Researcher: The target is the ATP-dependent Clp protease proteolytic subunit from Planctomycetota: MRDPLSNLSGNGLGGFDPVRSPQLNRGGPAQQRQMTIGDLLLENRIIFLAGPIMDESANLAVMKLLYLQSENRKQDIHLYVNSPGGSVTATMAIYDTMRFVDCDVCTYCVGLAASGGAIVLAGGTKGKRYALPHAKMMIHQPHGEVGGQVSDIEIQAEDIIATRHTLNQILANHTGQDIETIARDTERDRYLTAKAAVEYGLIDEVLQKQHDAETSPG

The starting minibinder is: GRRGDDDDRDDARARWMLRLVVRLAESVANSPNLSPETKREESRLLRVIMMRIAADMRADGIDLDDEVRRLFDRAQRYFRAVGDDEDDDIDDV

Predicted complex (target, then binder):
């Protein structure tokens, strides 16, 4: 049996007919040439969050979460993260949507989940948060610059402080670490190996190939 | 059978998701960075989401009241603004 991606051309979607969806539809040649790898992954309930998290890429991830929810409220969603982070507002849009949908959201760190990427990774359904063996995760406090008139600087500083507290509370909730520990550990960039991330509580399991499970020592 | 708390939660979630669809439709229509074709593609995806939310509400016995119809009409206006000419009728789900 091959991985789920190798079965994209099968007949598994033939009886699946979502209303007026831009699907992997076998229309004319021009329509087939416009289907993306992202569309194929979406048919398998896979969302790939790669690169910086910005407003428009976050909006698309939110749309995909809502779409998969509308297709089947009881099947897991698989969210792969390879991201250095980005905008806090964009990150929170993804995170909030993940927590609101009825589906369990499995998260997978591939390559890097840093800053906002680590928030999304840790925000997966408890027990269903994974990393590949050589993935790295990084947590840190948000960096902020302030400027302008004194009153504007004061408002910006209060927002940075409130934002930092919110993000630390989210990490504390999902890791089981107390907020003081999170605040201390995020003062500087801190990279975790996949194994260390399990021990810290950011993820639940390092995924490894099941090859050796059938050759029991005996 | 299901309890009244589950029905109230499903109603609140559906309305929350409809309001989110409207905000996303506005963001797509007003985006300075998306091509016209991408705007249409994302709007079609939002339309599918919206129609399925409405169908689920009806199947769950949730009344498609004036608030829901206003949300539906607002989203449709954004879809038309980007050239998505489908005029789905919420009463047909």
């Amino acid at each position: 049996m091959r991985d789920p991606l190798s079965n994209l051309s099968g007949n598994g979607l033939g009886g699946f007919d979502p209303v007026r969806s831009p699907q992997l539809n076998r229309g004319g040649p021009a329509q087939q040439r416009q289907m993306t790898i992202g569309d194929l992954l979406l048919e398998n309930r896979i969302i790939f969050l790669a690169g910086p998290i910005m407003d428009e890429s976050a909006n698309l991830a939110v749309m995909k979460l809502l779409y998969l929810q509308s297709e089947n409220r009881k099947q897991d969603i698989h969210l792969y993260v390879n991201s250095p982070g980005g905008s806090v507002t964009a990150t929170m849009a993804i995170y909030d949507t993940m927590r609101f949908v009825d589906c369990d959201v499995c998260t997978y760190c591939v390559g890097l989940a840093a800053s906002g990427g680590a928030i999304v990774l840790a925000g997966g359904t408890k027990g269903k948060r994974y990393a590949l063996p050589h993935a790295k995760m990084m947590i840190h406090q948000p960096h902020g610059e302030v400027g302008g008139q004194v009153s504007d600087i004061e408002i910006q500083a209060e927002d940075i402080i409130a934002t930092r507290h919110t993000l630390n509370q989210i990490l504390a909730n999902h890791t089981g670490q107390d907020i003081e520990t999170i605040a201390r550990d995020t003062e500087r960039d801190r990279y975790l190996t996949a194994k260390a991330a399990v021990e810290y509580g950011l993820i639940d399991e390092v995924l490894q190939k099941q090859h050796d499970a059938e050759t029991s020592p005996g | 059978g299901r309890r009244g708390d589950d029905d109230d939660r499903d109603d609140a979630r559906a309305r929350w998701m409809l309001r989110l669809v409207v905000r996303l439709a506005e963001s797509v229509a007003n985006s300075p960075n998306l091509s016209p074709e991408t705007k249409r593609e994302e709007s079609r995806l939002l339309r599918v989401i919206m129609m399925r939310i409405a169908a689920d509400m009806r199947a769950d016995g949730i009344d498609l009241d004036d608030e829901v119809r206003r949300l539906f009409d607002r989203a449709q206006r954004y879809f038309r603004a980007v050239g998505d000419d489908e005029d789905d009728d919420i009463d047909d789900v």

Every structure and binding outcome here is computed from a model, not measured. What does I49T do in the first round?

Modeller: Predicted affinity is far higher. In the binder's second helix, Ile49 lies against the target's Met63, Leu66 and Tyr67. The smaller threonine keeps Leu66 and Tyr67, the binder repositions, and its Asp60 gains a salt bridge to target Arg73. Less bulk may let the helix settle better. This variant becomes the current lead.

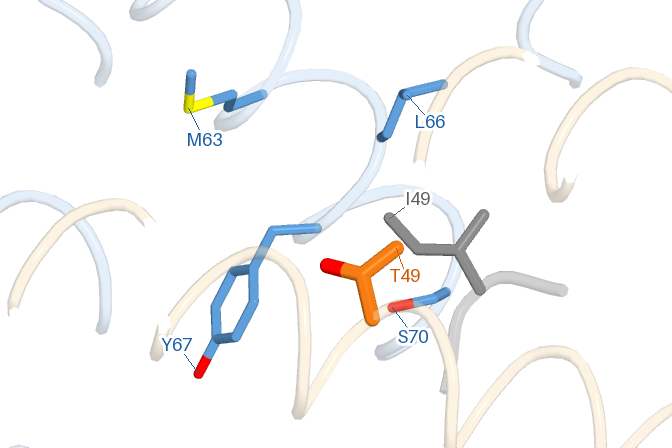
I49T beside target Met63, Leu66, Tyr67 and Ser70, with the old side chain gray, the new one orange and target residues blue. The close-ups each come from a single predicted structure, whose polar contacts are dashed; a bond that most other predictions lack is treated as absent in the text.

Researcher: What about L34Y/R44K?

Modeller: The pair is predicted to diminish binding, so it is dropped. In the binder's loop, Tyr34 rests against target Glu56 as leucine does. On the second helix, Arg44 sits near the like charge of target Arg33, whereas Lys44 has no lasting contact. Easing that repulsion ought to help, so these contacts don't explain the loss.

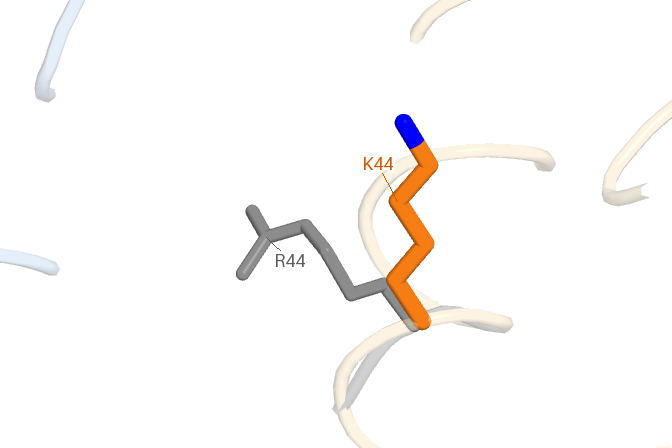
R44K, with the old binder laid onto the new pose and no target residue near enough to draw.

Researcher: And S31H/T49I?

Modeller: That is expected to be a much weaker binder, and it has no reliable placement on the target. It undoes the helpful threonine and replaces the loop serine that hydrogen-bonds to target Glu56. The starting design docks with Ile49, which suggests that the bulkier histidine adds trouble of its own. Ser31 and Thr49 stay.

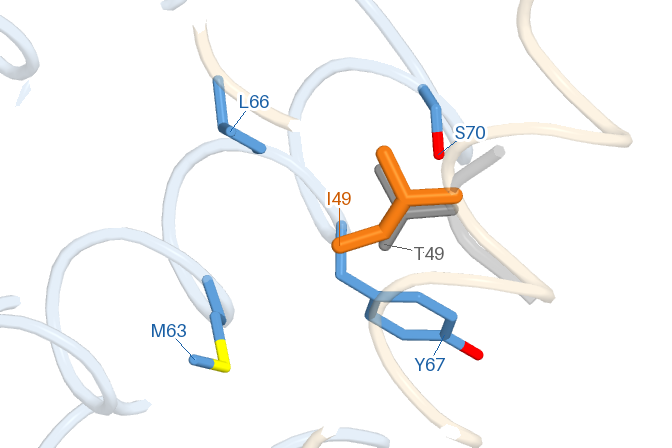
T49I with target Met63, Leu66, Tyr67 and Ser70.

Researcher: How does L45M fare?

Modeller: Predicted affinity is about the same. Leu45, in the binder's second helix, leans on target Tyr67, and the longer, flexible methionine also reaches Met63 and Lys64. Touching more of the target brings no clear gain, and the current lead keeps leucine.

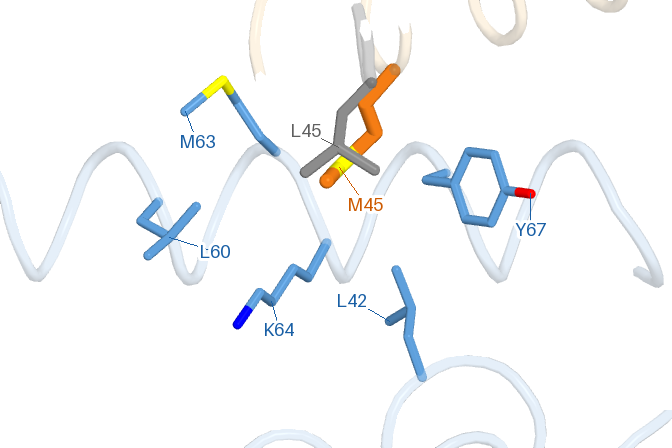
L45M among target Leu42, Leu60, Met63, Lys64 and Tyr67.

Researcher: What happens with M51L, in the same helix?

Modeller: It is predicted to leave binding essentially unchanged, so Met51 stays. Neither side chain engages the target consistently. The binder shifts and its Asp60 loses the salt bridge to target Arg73 at no evident cost, which suggests that this bridge is not the main source of the first round's gain.

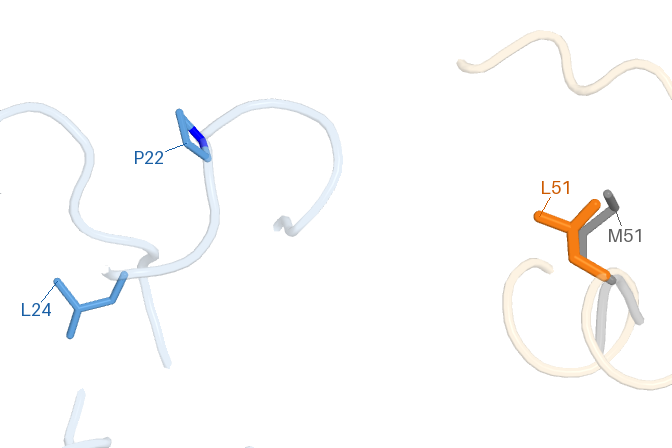
M51L with target Pro22 and Leu24.

Researcher: And V93T, at the binder's C-terminus?

Modeller: Predicted affinity holds about level. Threonine puts a hydroxyl in place of a methyl, but neither residue has a stable contact with the target from this tail. The change is not kept.

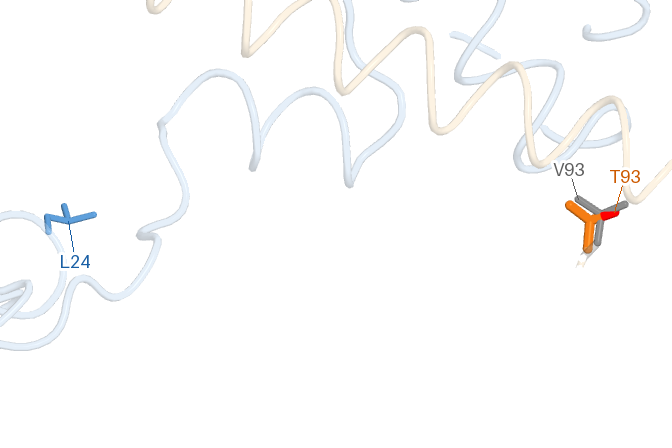
V93T with the target's Leu24.

Researcher: What comes of D5E/V28T?

Modeller: Together they are predicted to boost binding, and both enter the current lead. Both lie in the binder's first helix. Position 5 stays acidic and has no persistent target contact either way. Val28 sits against target Met63, while the more polar Thr28 only grazes it as the binder moves. A looser contact might allow better seating, but neither change is isolated.

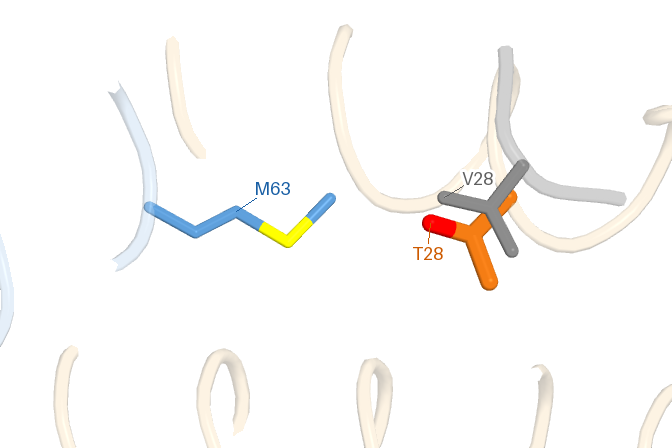
V28T next to target Met63.

Researcher: What does L24A do on that helix?

Modeller: Predicted affinity is far lower. The binder's Leu24 fits against target Asn59 and Met63, which alanine scarcely reaches. In the altered pose, binder Thr28 gains a hydrogen bond to Asn59, but Ser27 loses its own, and Met17 leaves target Phe100. The likely cause is the loss of nonpolar bulk in the middle of the interface. Leu24 is retained.

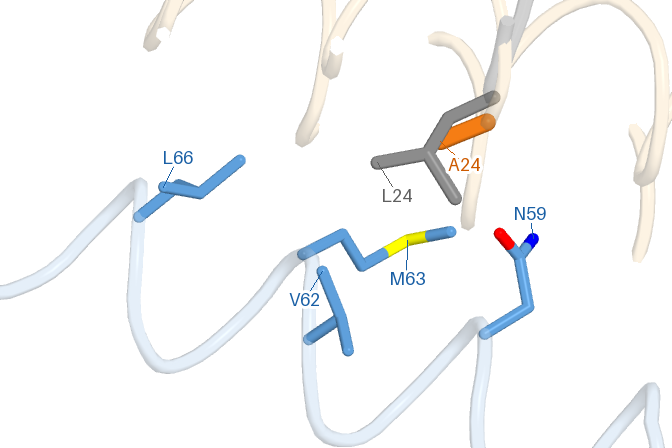
L24A facing target Asn59, Val62, Met63 and Leu66.

Researcher: And L24G/T28V?

Modeller: This is expected to be a far weaker binder, with no trustworthy pose from which to read contacts. Glycine removes the side chain that meets target Asn59 and Met63, and it tends to destabilize helices. Valine at binder position 28, near Met63, allows docking in earlier designs, so glycine is the likelier cause. Neither change is kept.

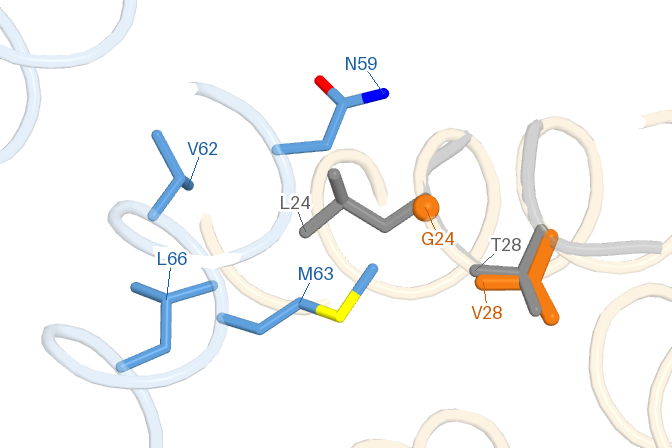
L24G/T28V laid onto the earlier design's pose, with target Asn59, Val62, Met63 and Leu66.

Researcher: How about L20E/L24F?

Modeller: It is predicted to diminish binding sharply, and both leucines stay. In the first helix, Leu20 covers target Val62 and Leu66, whereas Glu20 just brushes Leu66. Phe24 keeps target Asn59 and Met63 and adds Val62 and Leu66. Binder Arg13 and Trp16 gain packing against target Asp102 and Leu66 respectively, while binder Met17 loses Phe100. A charge beside a nonpolar patch may be costly, or the ring may force a poorer fit; this round can't separate the two.

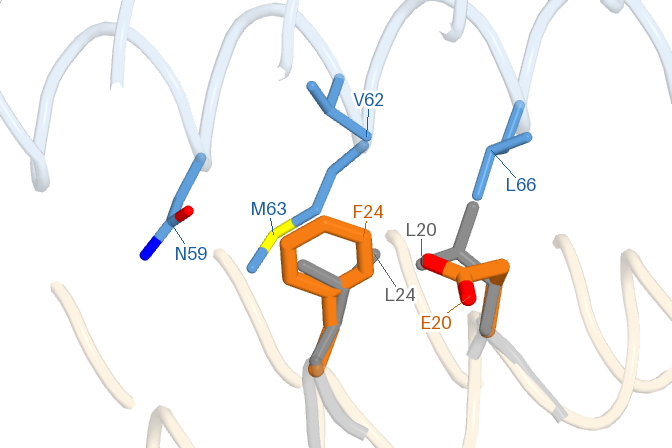
L20E/L24F with target Asn59, Val62, Met63 and Leu66, the old binder laid onto the new pose.

Researcher: What is the result for S31Y/E42V?

Modeller: Predicted affinity is much lower, and where the variant sits is uncertain. In the current lead, Ser31 hydrogen-bonds to target Glu56, and Glu42 of the second helix lies along target Leu60 and Met63. Tyrosine may be too large for the loop's bond, and valine too short to replace glutamate's packing. Both are discarded.

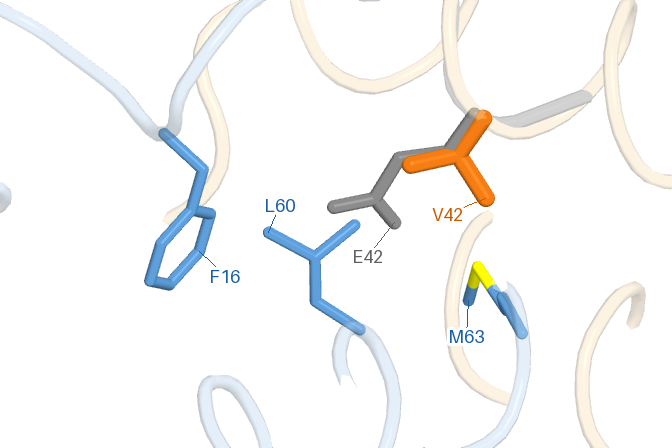
E42V laid onto the earlier design's pose, with target Phe16, Leu60 and Met63.

Researcher: And D56N/F79M?

Modeller: The variant is expected to be a stronger binder and becomes the current lead. Asp56, in the second helix, hardly meets target Ser70, but Asn56 hydrogen-bonds to its backbone. An amide can donate to a backbone carbonyl, which a carboxylate cannot. Binder Arg13 also gains packing against target Asp102, while binder Met17 loses Phe100, so that contact seems dispensable. Position 79, in the third helix, has no sustained target contact before or after. The new bond is a plausible explanation, though an indirect effect of Met79 remains possible.

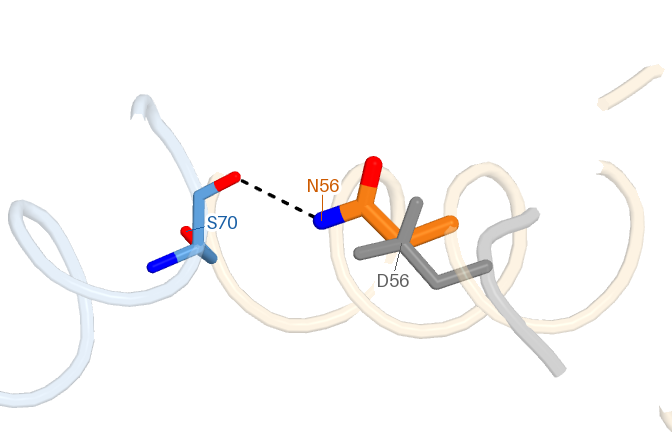
D56N beside target Ser70.

Researcher: What about V48P/D60E, both in the second helix?

Modeller: Predicted affinity is lower, so neither is adopted. Pro48 still meets target Tyr67, and Glu60 preserves the salt bridge to target Arg73. The binder moves, however, and its Asn33 no longer nestles against target Glu56. Proline lacks the backbone NH that a helix uses for hydrogen bonding, so distortion is a reasonable guess, but the longer glutamate could contribute.

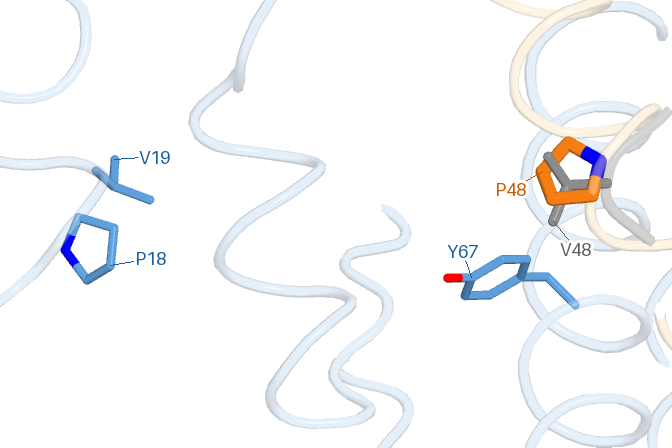
V48P with target Pro18, Val19 and Tyr67.

Researcher: How does L45M behave on the current lead?

Modeller: Again, binding is predicted to stay much the same. Binder Leu45 now contacts both Met63 and Tyr67 of the target, and methionine adds Lys64. Either nonpolar side chain appears adequate, and leucine remains.

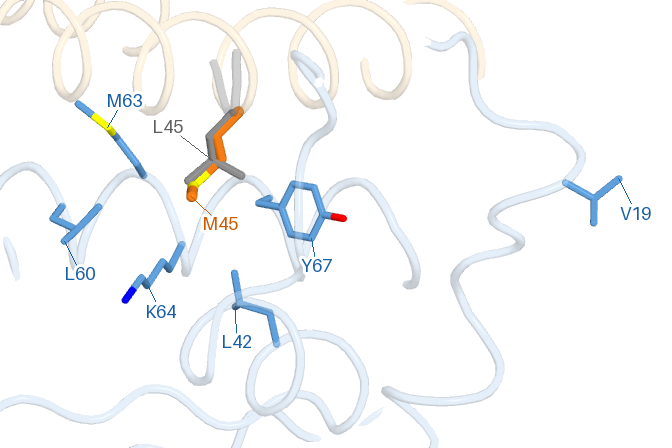
L45M amid target residues including Leu60, Met63, Lys64 and Tyr67.

Researcher: And L20M?

Modeller: It is expected to be a comparable binder, and Leu20 stays. Methionine only skims target Val62 and Leu66, where leucine sits snugly. That tolerance hints that staying nonpolar matters more here than close packing.

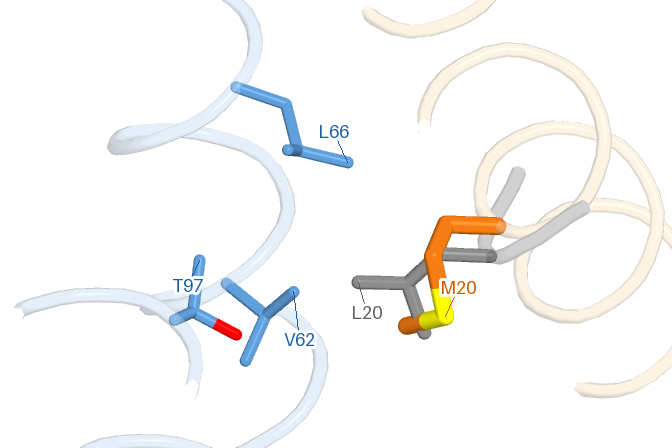
L20M with target Val62, Leu66 and Thr97.

Researcher: Which design comes out best overall?

Modeller: The one carrying D5E/V28T/I49T/D56N/F79M, with a confidently modelled interface and far higher predicted affinity than the start: GRRGEDDDRDDARARWMLRLVVRLAESTANSPNLSPETKREESRLLRVTMMRIAANMRADGIDLDDEVRRLFDRAQRYMRAVGDDEDDDIDDV

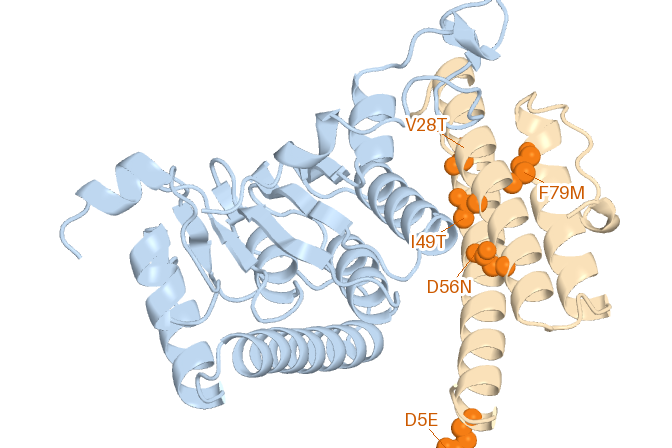
The whole final complex, with the target pale blue, the binder pale orange and side chains that differ from the start as orange spheres.

Researcher: So what does this target want from a binder?

Modeller: The predictions favor two helices covering the target's Val62, Met63, Leu66 and Tyr67 with mostly nonpolar side chains. On the binder, that means leucine at 24 and leucine or methionine at 20 and 45, alongside Met17, Leu46 and Val48. At 49, the smaller threonine is strongly preferred to isoleucine. Binder Trp16 extends the patch to target Phe100.

Around this core, the favored design pairs short polar side chains with target partners: Ser27 with Asn59, Ser31 and Asn33 with Glu56, and Asn56 with the Ser70 backbone. Binder Arg13, Arg52 and Asp60 form salt bridges to Asp102, Glu71 and Arg73 respectively, though the first two are never varied and the last seems optional.

The predictions argue most directly against shrinking binder Leu24. From paired changes, they also caution against a bulky residue at 31, valine at 42, a charge at 20 combined with a ring at 24, and proline in the second helix. Extra contacts alone do not reliably raise predicted affinity.